The site on this bacterial Rieske 2Fe-2S domain-containing protein posed a mixed chemical problem. A nanobody had to cover tryptophan and proline rings in the target's loops while also satisfying nearby glutamates, arginines and glycine-rich backbone, all groups that are costly to bury without a partner.

Target sequence: MSSKRRVRLAAVGDVAEGEGRVIETQGKELALFNVDGTYYVIDNMCAHRGGPLGEGELDGRIVSCPWHDWRWDVTTGANANNPAVKMACFPVTVEQGAIFVDLL

Starting nanobody (VHH): EVQLVESGGGLVQPGRSLTLSCAASGFTDSSGAAGWYRQAPGKQRELVAAINSRRTDYIDSVRGRFTISRDNAKNSIYLQMNSLRPEDTALYYCARFVRGGGSGLNRKYWGQGTQVTVSS

Structure prediction before any mutation:
């Protein structure tokens, strides 16, 4: 088991409610979303064919992948049409105005 | 207002090439996801090629024949279509995801389409 690593992604003011954003860190592409003031991070590469989820339209907690319109709940990582299919989610903490993610 | 205008379609013989262009106006953030789609008569619109700042993807039937590219200075994306086949006949659309200025929200925009017809 590799060490857990906490990584700073952004300042709280950088990502508005309803916004999704791609952040590259530690050799990974992550998608960071603000859903009603709560931050969620999932893998940016859509499980279908790697479409960039942070560049998709976010409607409430559901993001549509820009390439093939696969829809994902960003709060759980579950596919909206087939919840048994999941994207990786990463734990998020907010501390002193900064948004952190736990990577494995 | 964001507008997308496709051009470069036409009637060509099998085996020939065309280059499609999609010029965007009304927005200048050109780093987001974009793609070319096509719709043949009686079929659903399908993604043909996709691009963002890091990578591209293609459907299998065009891989090795079509190349998507981007020119950020001209706010444009392109589709180079080589070795055209009759089954490539379709109305080709570009789509772009453009981050709204003040809101920061990603929005999908479509062009009106350009016709490609491949026939003897």
């Amino acid at each position: 088991m590799s060490s857990k690593r906490r990584v700073r992604l952004a300042a709280v003011g950088d990502v508005a409610e309803g916004e999704g954003r791609v952040i590259e860190t530690q050799g990974k592409e992550l998608a960071l979303f603000n859903v009603d003031g709560t931050y969620y991070v999932i893998d940016n590469m859509c499980a279908h064919r790697g479409g960039p989820l942070g560049e998709g339209e976010l409607d409430g907690r559901i993001v549509s992948c820009p390439w093939h319109d696969w829809r994902w709940d960003v709060t759980t990582g579950a596919n909206a049409n087939n919840p048994a299919v999941k994207m990786a989610c990463f734990p998020v903490t907010v501390e002193q105005g900064a948004i952190f993610v736990d990577l494995l | 207002e964001v507008q997308l205008v496709e051009s470069g379609g036409g009637l060509v013989q099998p085996g020939r090439s065309l280059t499609l262009s999609c010029a965007a106006s009304g927005f200048t953030d050109s780093s987001g996801a974009a793609g070319w789609y096509r719709q043949a008569p009686g079929k659903q619109r399908e993604l043909v090629a996709a691009i963002n700042s890091r990578r591209t993807d293609y459907i299998d039937s065009v891989r090795g024949r079509f190349t998507i590219s981007r020119d950020n200075a001209k706010n444009s994306i392109y589709l180079q279509m080589n070795s055209l086949r009759p089954e490539d006949t379709a109305l080709y659309y570009c789509a772009r995801f453009v981050r709204g200025g003040g809101s920061g929200l990603n929005r999908k925009y479509w062009g009106q389409g350009t016709q490609v017809t491949v026939s003897s």

All structures and binding effects described here, however plausible, were computed rather than measured. Residues were numbered sequentially along each chain, not by an antibody scheme.

In the starting model, the binder's CDR1 met target E55 and P66, its CDR2 ran from target E24 and E29 to R49 and W67, and its CDR3 reached target E19, G54 to E57, P66 and D69. Framework L47 lay against target W67 and H68. Each mutant was made from, and compared with, the best design so far, called the parent.

A33->S/N52->S was predicted to be beneficial. In CDR1, A33 had rested on target E55 and P66 and hydrogen-bonded to E55 through its backbone. Serine kept that bond and added others to target E55 and W67. In CDR2, N52 had contacted target P52 and hydrogen-bonded to E55, whereas S52 only grazed P52 and W67. The small hydroxyl at 33 may have taken over as the glutamate's partner, although the swaps were not tested separately. Binder S53 also gained a hydrogen bond to target E24. Both swaps were carried forward.

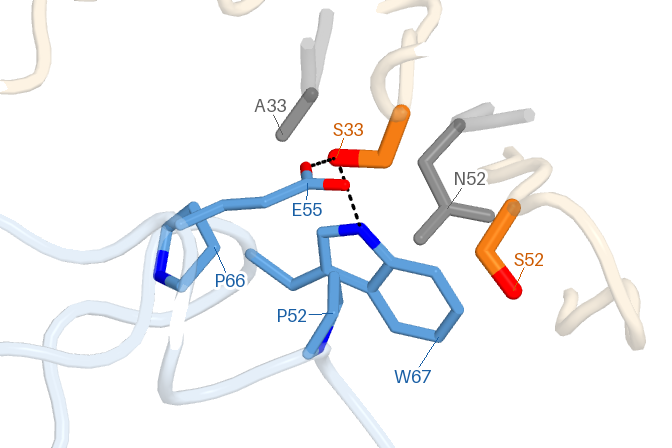
A33->S/N52->S with target P52, E55, P66 and W67, showing old side chains in gray, new ones in orange and target residues in blue. Only one of the repeated predictions is pictured each time, with dashes for its possible hydrogen bonds; only those that persist from model to model count as bonds in the text.

S33->F/R99->Y was expected to reduce affinity greatly. In the parent, S33 hydrogen-bonded to target E55 and W67, and R99 in CDR3 formed a salt bridge with target E19. The mutant could not be placed reliably, so its contacts were unknown. A phenyl ring probably crowded the serine's niche, and tyrosine could not supply the lost charge.

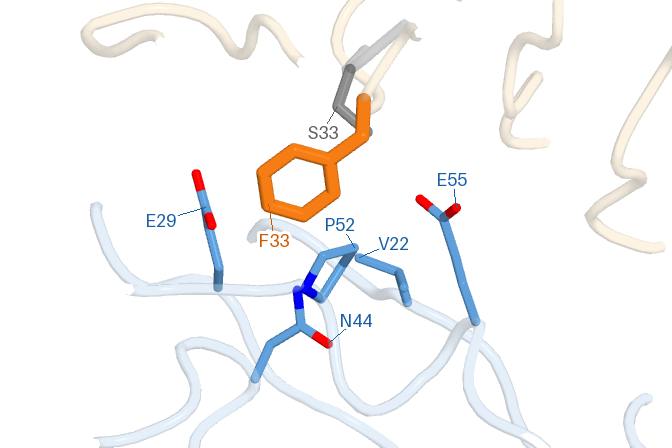
S33->F with target V22, E29, N44, P52 and E55, the old binder superposed on the new pose.

With R55->F/N106->H, the modelled interface deteriorated sharply. R55 in CDR2 had paired with target E29, lain against M45 and hydrogen-bonded to the G50 backbone. N106 in CDR3 had bonded to the backbone of target G20, G54, E55 and G56. No dependable pose emerged. Phenylalanine lacks arginine's polar groups, and a histidine ring may have been unable to reproduce the amide's geometry.

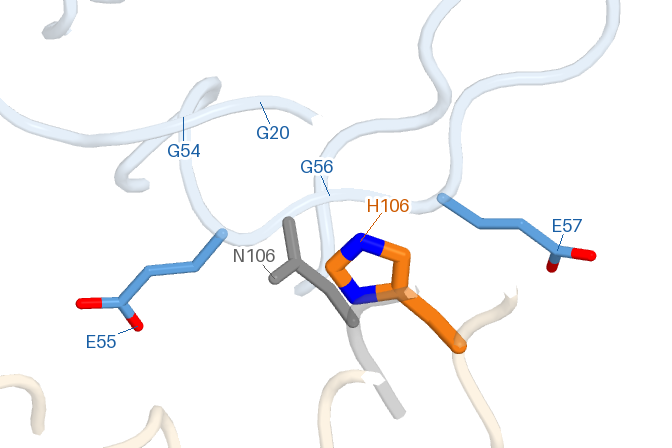
N106->H with target G20, G54, E55, G56 and E57.

R54->W/K108->D was expected to enhance affinity greatly. R54 in CDR2 had formed salt bridges with target E24 and E29; tryptophan lay across both residues and also reached V22. This suggested that the valine and the glutamates' methylene groups offered a useful surface for a broad ring, despite the local charge. In CDR3, K108 had touched target P66 and bonded to its backbone, whereas D108 had no stable partner. The pose shifted as well, and binder L105 came onto target W67, so the gain could not be assigned to either swap. This mutant became the parent.

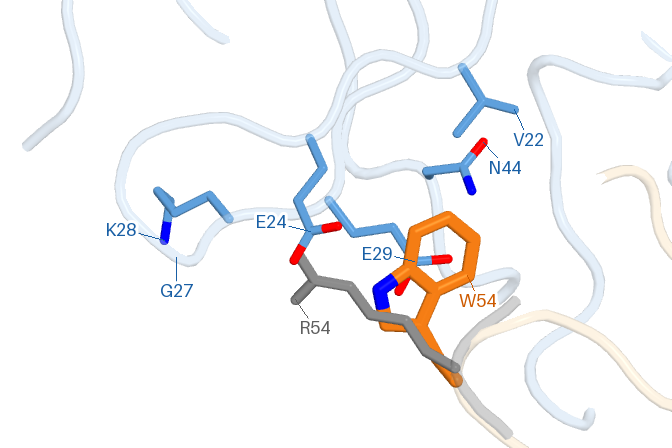
R54->W with target V22, E24, G27, K28, E29 and N44.

G32->D/R99->Y was predicted to be strongly deleterious. G32 in CDR1 had brushed target E55, while D32 made no lasting contact. Binder R99 had lain against target R21 despite their like charges, but Y99 sat against target T76, A78 and K86 and bonded to the P83 backbone. These new contacts belonged to a different pose, perhaps adopted because a carboxylate was unwelcome near target E55.

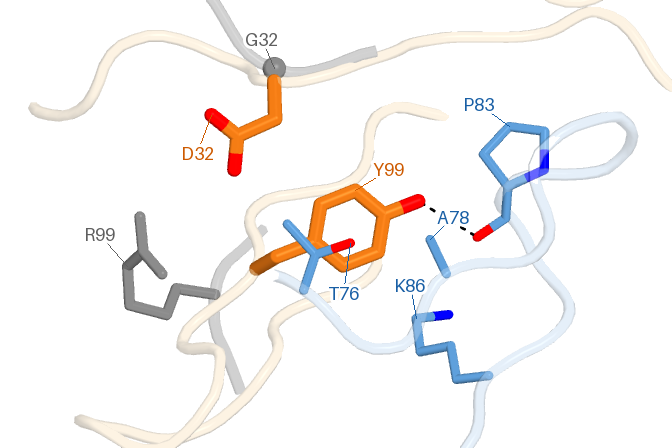
G32->D/R99->Y with target T76, A78, P83 and K86, the old binder superposed on the new pose.

For G32->I/D57->S, a large loss of affinity was predicted. D57 in CDR2 had formed a salt bridge with target R49 and lain against both R49 and W67. The mutant's placement was too uncertain to interpret. Serine removed the countercharge, and isoleucine added bulk where glycine had skimmed target E55; either could have unsettled the complex.

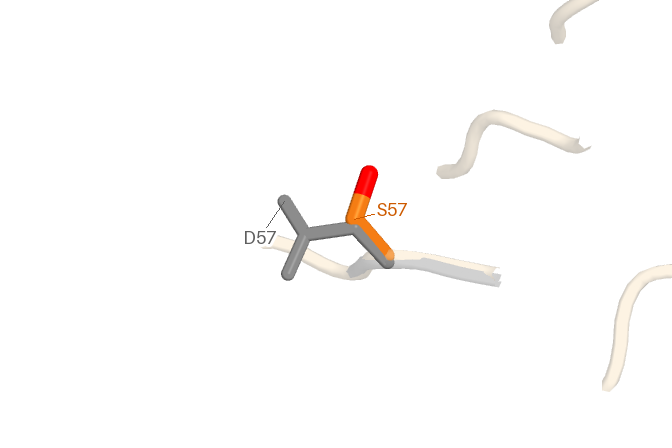
D57->S, the old binder superposed on the new pose, with no target residue near enough to draw.

The modelled interface deteriorated severely with S33->I/Y58->L. Isoleucine lacked the hydroxyl through which S33 had bonded to target E55 and W67. Y58 in CDR2 had bonded to target R49 through its backbone, which leucine could in principle still do. That made position 33 the likelier cause, although no trustworthy pose was available to check the inference.

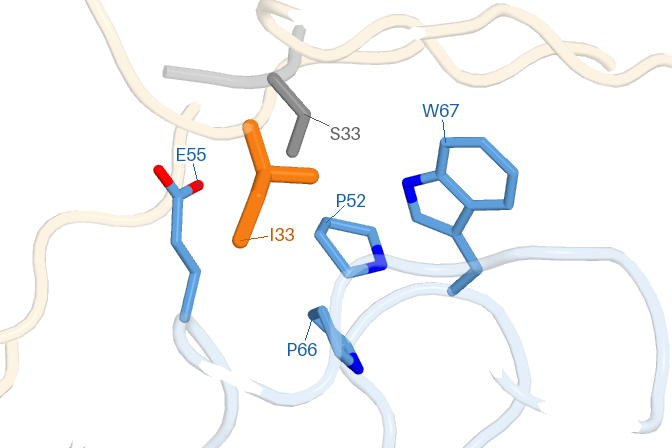
S33->I with target P52, E55, P66 and W67.

G32->H/S52->E was expected to reduce affinity steeply. Both swaps enlarged small binder residues, G32 at the edge of target E55 and S52 against target W67, and the model found no convincing arrangement. Crowding was a plausible cause, as was repulsion, since glutamate now occupied the position from which asparagine had once reached target E55.

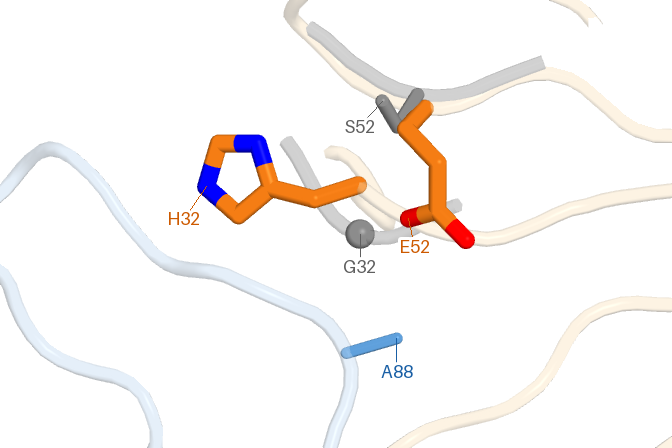
G32->H/S52->E with target A88, the old binder superposed on the new pose.

With V98->G/D108->K, the modelled interface improved. Neither CDR3 residue had held a stable contact in the parent. G98 only skimmed target E55, but the restored K108 lay on target P66, bonded to its backbone and formed a salt bridge with D69. Lysine's reach and charge seemed suited to that corner, while glycine may have let the loop settle differently. As the pose shifted, binder S33 gained contact with target P52 and binder F97 with target W67, although binder D60 lost a salt bridge to target R49. Both swaps entered the parent.

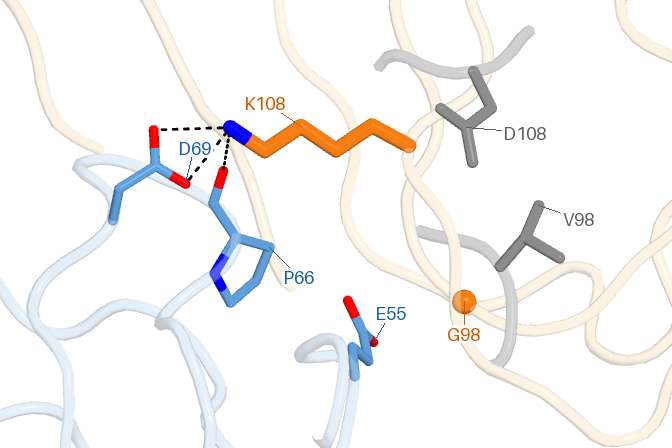
V98->G/D108->K with target E55, P66 and D69, the old binder superposed on the new pose.

S33->K/I51->Y was predicted to be highly deleterious. K33 formed a salt bridge with target E55, but gave up serine's hydrogen bonds to E55 and W67 and its fit against P52 and W67. CDR2 position 51 hardly reached target W67 with either side chain. Complementary charge apparently could not replace a close fit, though a contribution from Y51 was not excluded.

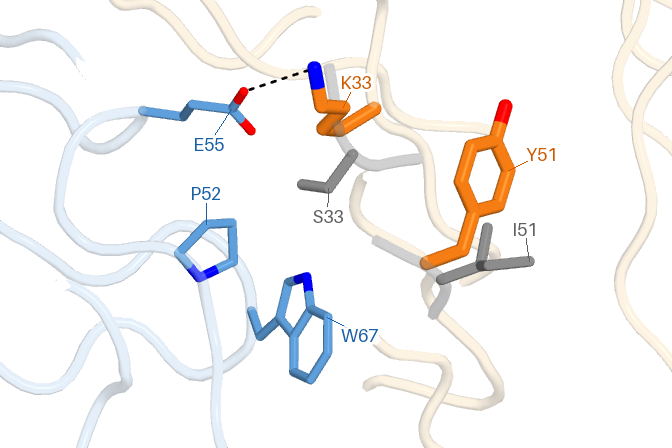
S33->K/I51->Y with target P52, E55 and W67.

G104->H/N106->T was expected to reduce affinity. CDR3 position 104 remained at the fringe of target E19. Binder N106 had hydrogen-bonded to the backbone of target G20, G54 and G56, whereas T106 merely brushed E57. The shorter, branched side chain probably could not span those backbone groups. Binder R107 also lost its salt bridge to target E57.

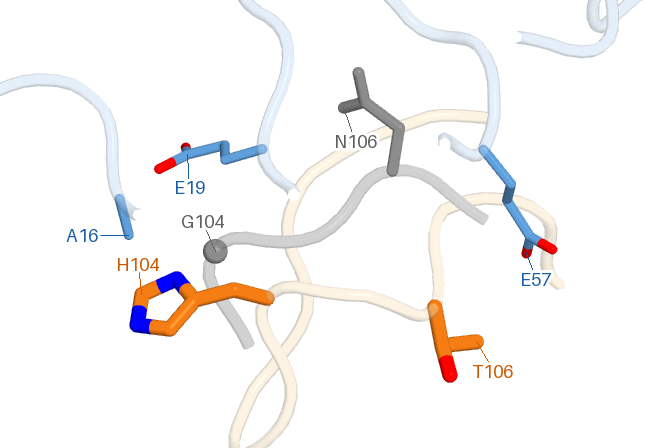
G104->H/N106->T with target A16, E19 and E57, the old binder superposed on the new pose.

After D57->Y/G98->R, the modelled interface deteriorated badly. Y57 still lay against target R49 and W67 and extended to H68, but the salt bridge to R49 was gone. R98 gained a salt bridge to target E55. Meanwhile, binder S33, S52 and R55 all lost their packing against target W67, suggesting that the added bulk disturbed the fit around this ring.

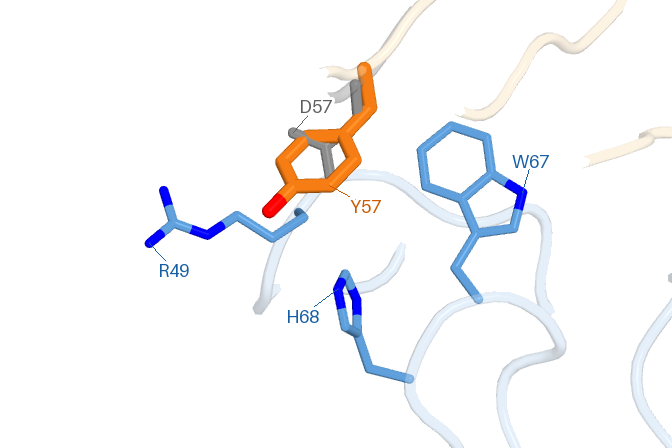
D57->Y with target R49, W67 and H68.

Y58->H/G98->P was predicted to be strongly deleterious. H58 lost the backbone hydrogen bond to target R49, while P98, like glycine, scarcely met target E55. Neighboring binder residues F97 and R99 came away from target W67 and R21, respectively. Proline may have distorted CDR3, but these modest contact changes did not fully explain so large an effect.

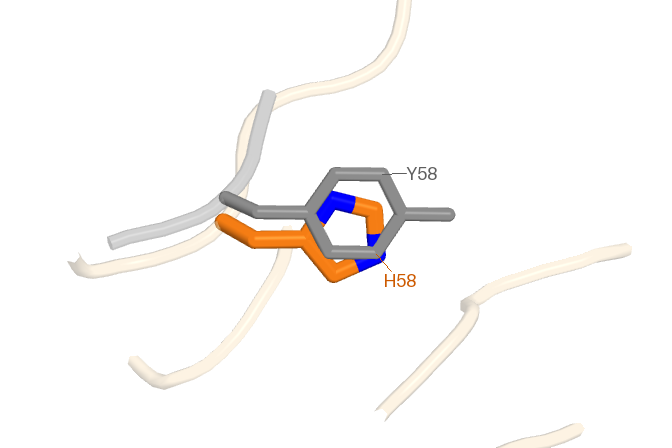
Y58->H, with no target residue near enough to draw.

S33->T/G104->R was predicted to be roughly neutral. T33 kept the backbone bond to target E55 and the hydrogen bond to W67, and nestled against P52, E55 and P66, though its side chain no longer bonded to E55. A small hydroxyl residue thus appeared tolerable here. R104 paired with target E19 but also approached R21, so attraction and repulsion may have cancelled. The parent was retained.

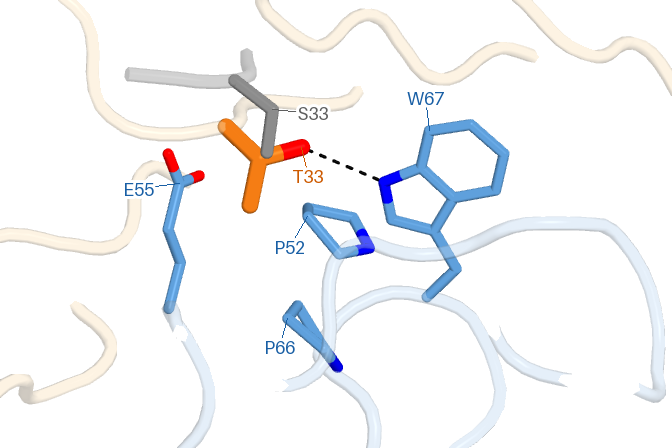
S33->T with target P52, E55, P66 and W67.

For W54->R/G104->P, affinity was expected to fall. R54 recovered its salt bridges to target E24 and E29 but lost tryptophan's packing across V22, E24 and E29. P104 stayed in only glancing contact with target E19. The result fitted a preference for surface coverage over charge pairing at binder position 54, although proline could also have contributed.

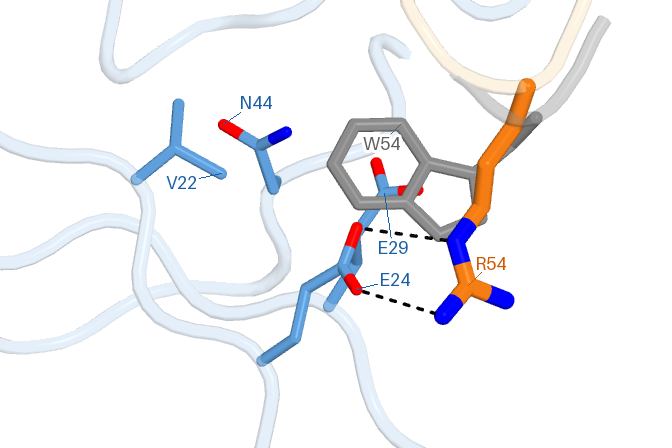
W54->R with target V22, E24, E29 and N44.

The modelled interface deteriorated with S52->G/L105->S. S52 had rested on target W67, which glycine hardly reached. In CDR3, L105 had been marginal to target G18 and E19, and S105 remained marginal to E19. Trimming position 52 may have left the tryptophan less well covered, and the salt bridge from binder R107 to target E57 also disappeared.

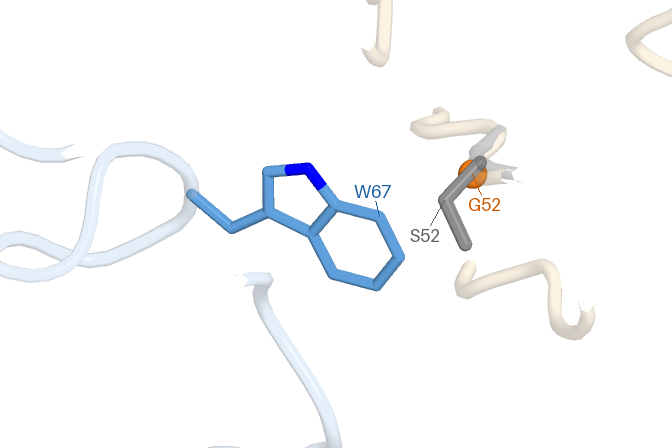
S52->G with target W67.

I51->W/R55->Y was predicted to be deleterious. W51, like isoleucine, only grazed target W67. Y55 preserved arginine's packing against target M45, G50 and W67, but lost both the E29 salt bridge and the hydrogen bond to the G50 backbone. Position 55 therefore seemed to need a charged tip as well as a packing surface. Binder W54 also slipped off target V22.

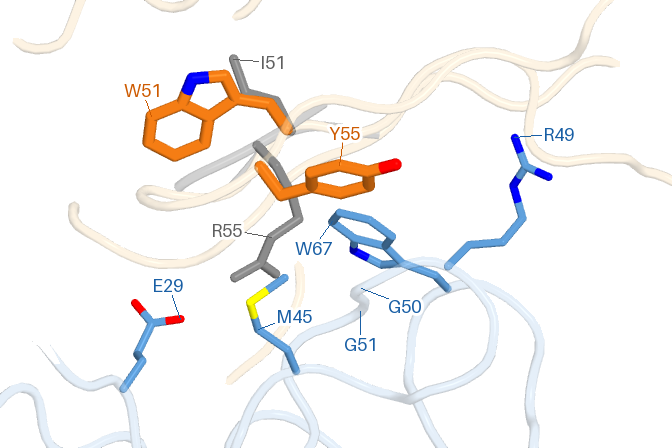
I51->W/R55->Y with target E29, M45, R49, G50, G51 and W67.

R55->Y/D57->Y was expected to reduce affinity. Here Y55 retained both its packing and the bond to the target G50 backbone, and Y57 lay against target R49, W67 and H68. However, the salt bridges to target E29 and R49 were lost, and binder S33 disengaged from target P52 and W67. Framework Y37 gained bonds to the backbone of target P66 and W67, which apparently did not compensate.

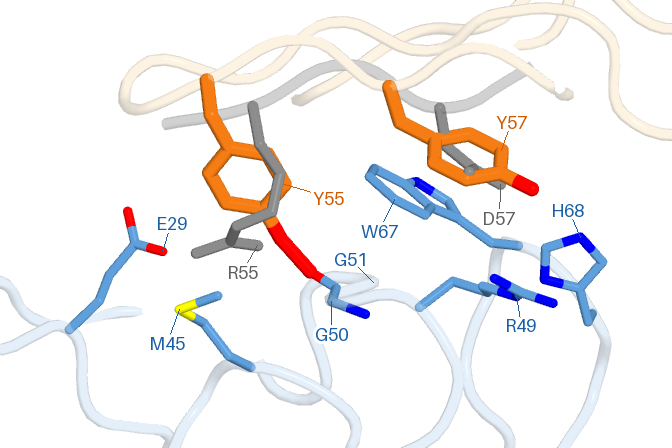
R55->Y/D57->Y with target E29, M45, R49, G50, G51, W67 and H68.

The best design overall was the parent established by V98->G/D108->K. It differed from the start by A33->S/N52->S/R54->W/V98->G, position 108 having returned to lysine. Its interface was modelled with confidence and was predicted to be far better than the starting one.

Final nanobody: EVQLVESGGGLVQPGRSLTLSCAASGFTDSSGSAGWYRQAPGKQRELVAAISSWRTDYIDSVRGRFTISRDNAKNSIYLQMNSLRPEDTALYYCARFGRGGGSGLNRKYWGQGTQVTVSS

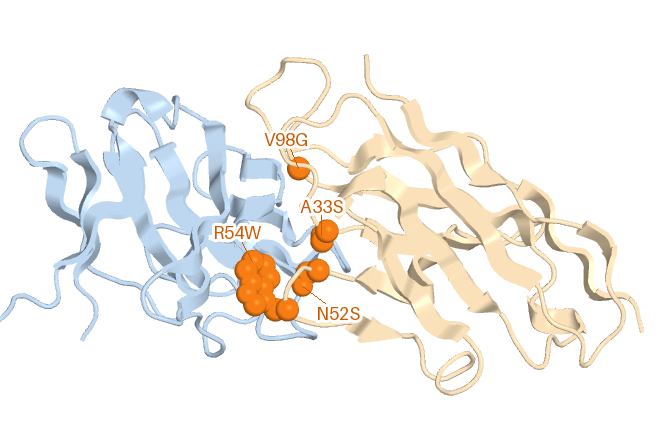
The whole final complex, with the target in pale blue, the binder in pale orange and side chains that differ from the start as orange spheres.

Taken together, the predictions favored a close fit around target W67 and E55, although paired swaps left each positional preference an inference. Binder position 33 suited a small hydroxyl, serine or possibly threonine, with serine at 52 and the unvaried L47, A50 and F97 helping to cover the tryptophan. CDR2 did best with tryptophan at 54 across target V22, E24 and E29, arginine at 55 for target E29 and G50, and aspartate at 57 for target R49. In CDR3, the models favored asparagine at 106 for the target's glycine backbones, and glycine at 98 together with lysine at 108, which reached target P66 and D69. They disfavored mutants that enlarged binder G32, put bulk at 33, placed arginine or proline at 98, or removed the charges at 55 and 57, even when a new salt bridge or aromatic contact came in exchange.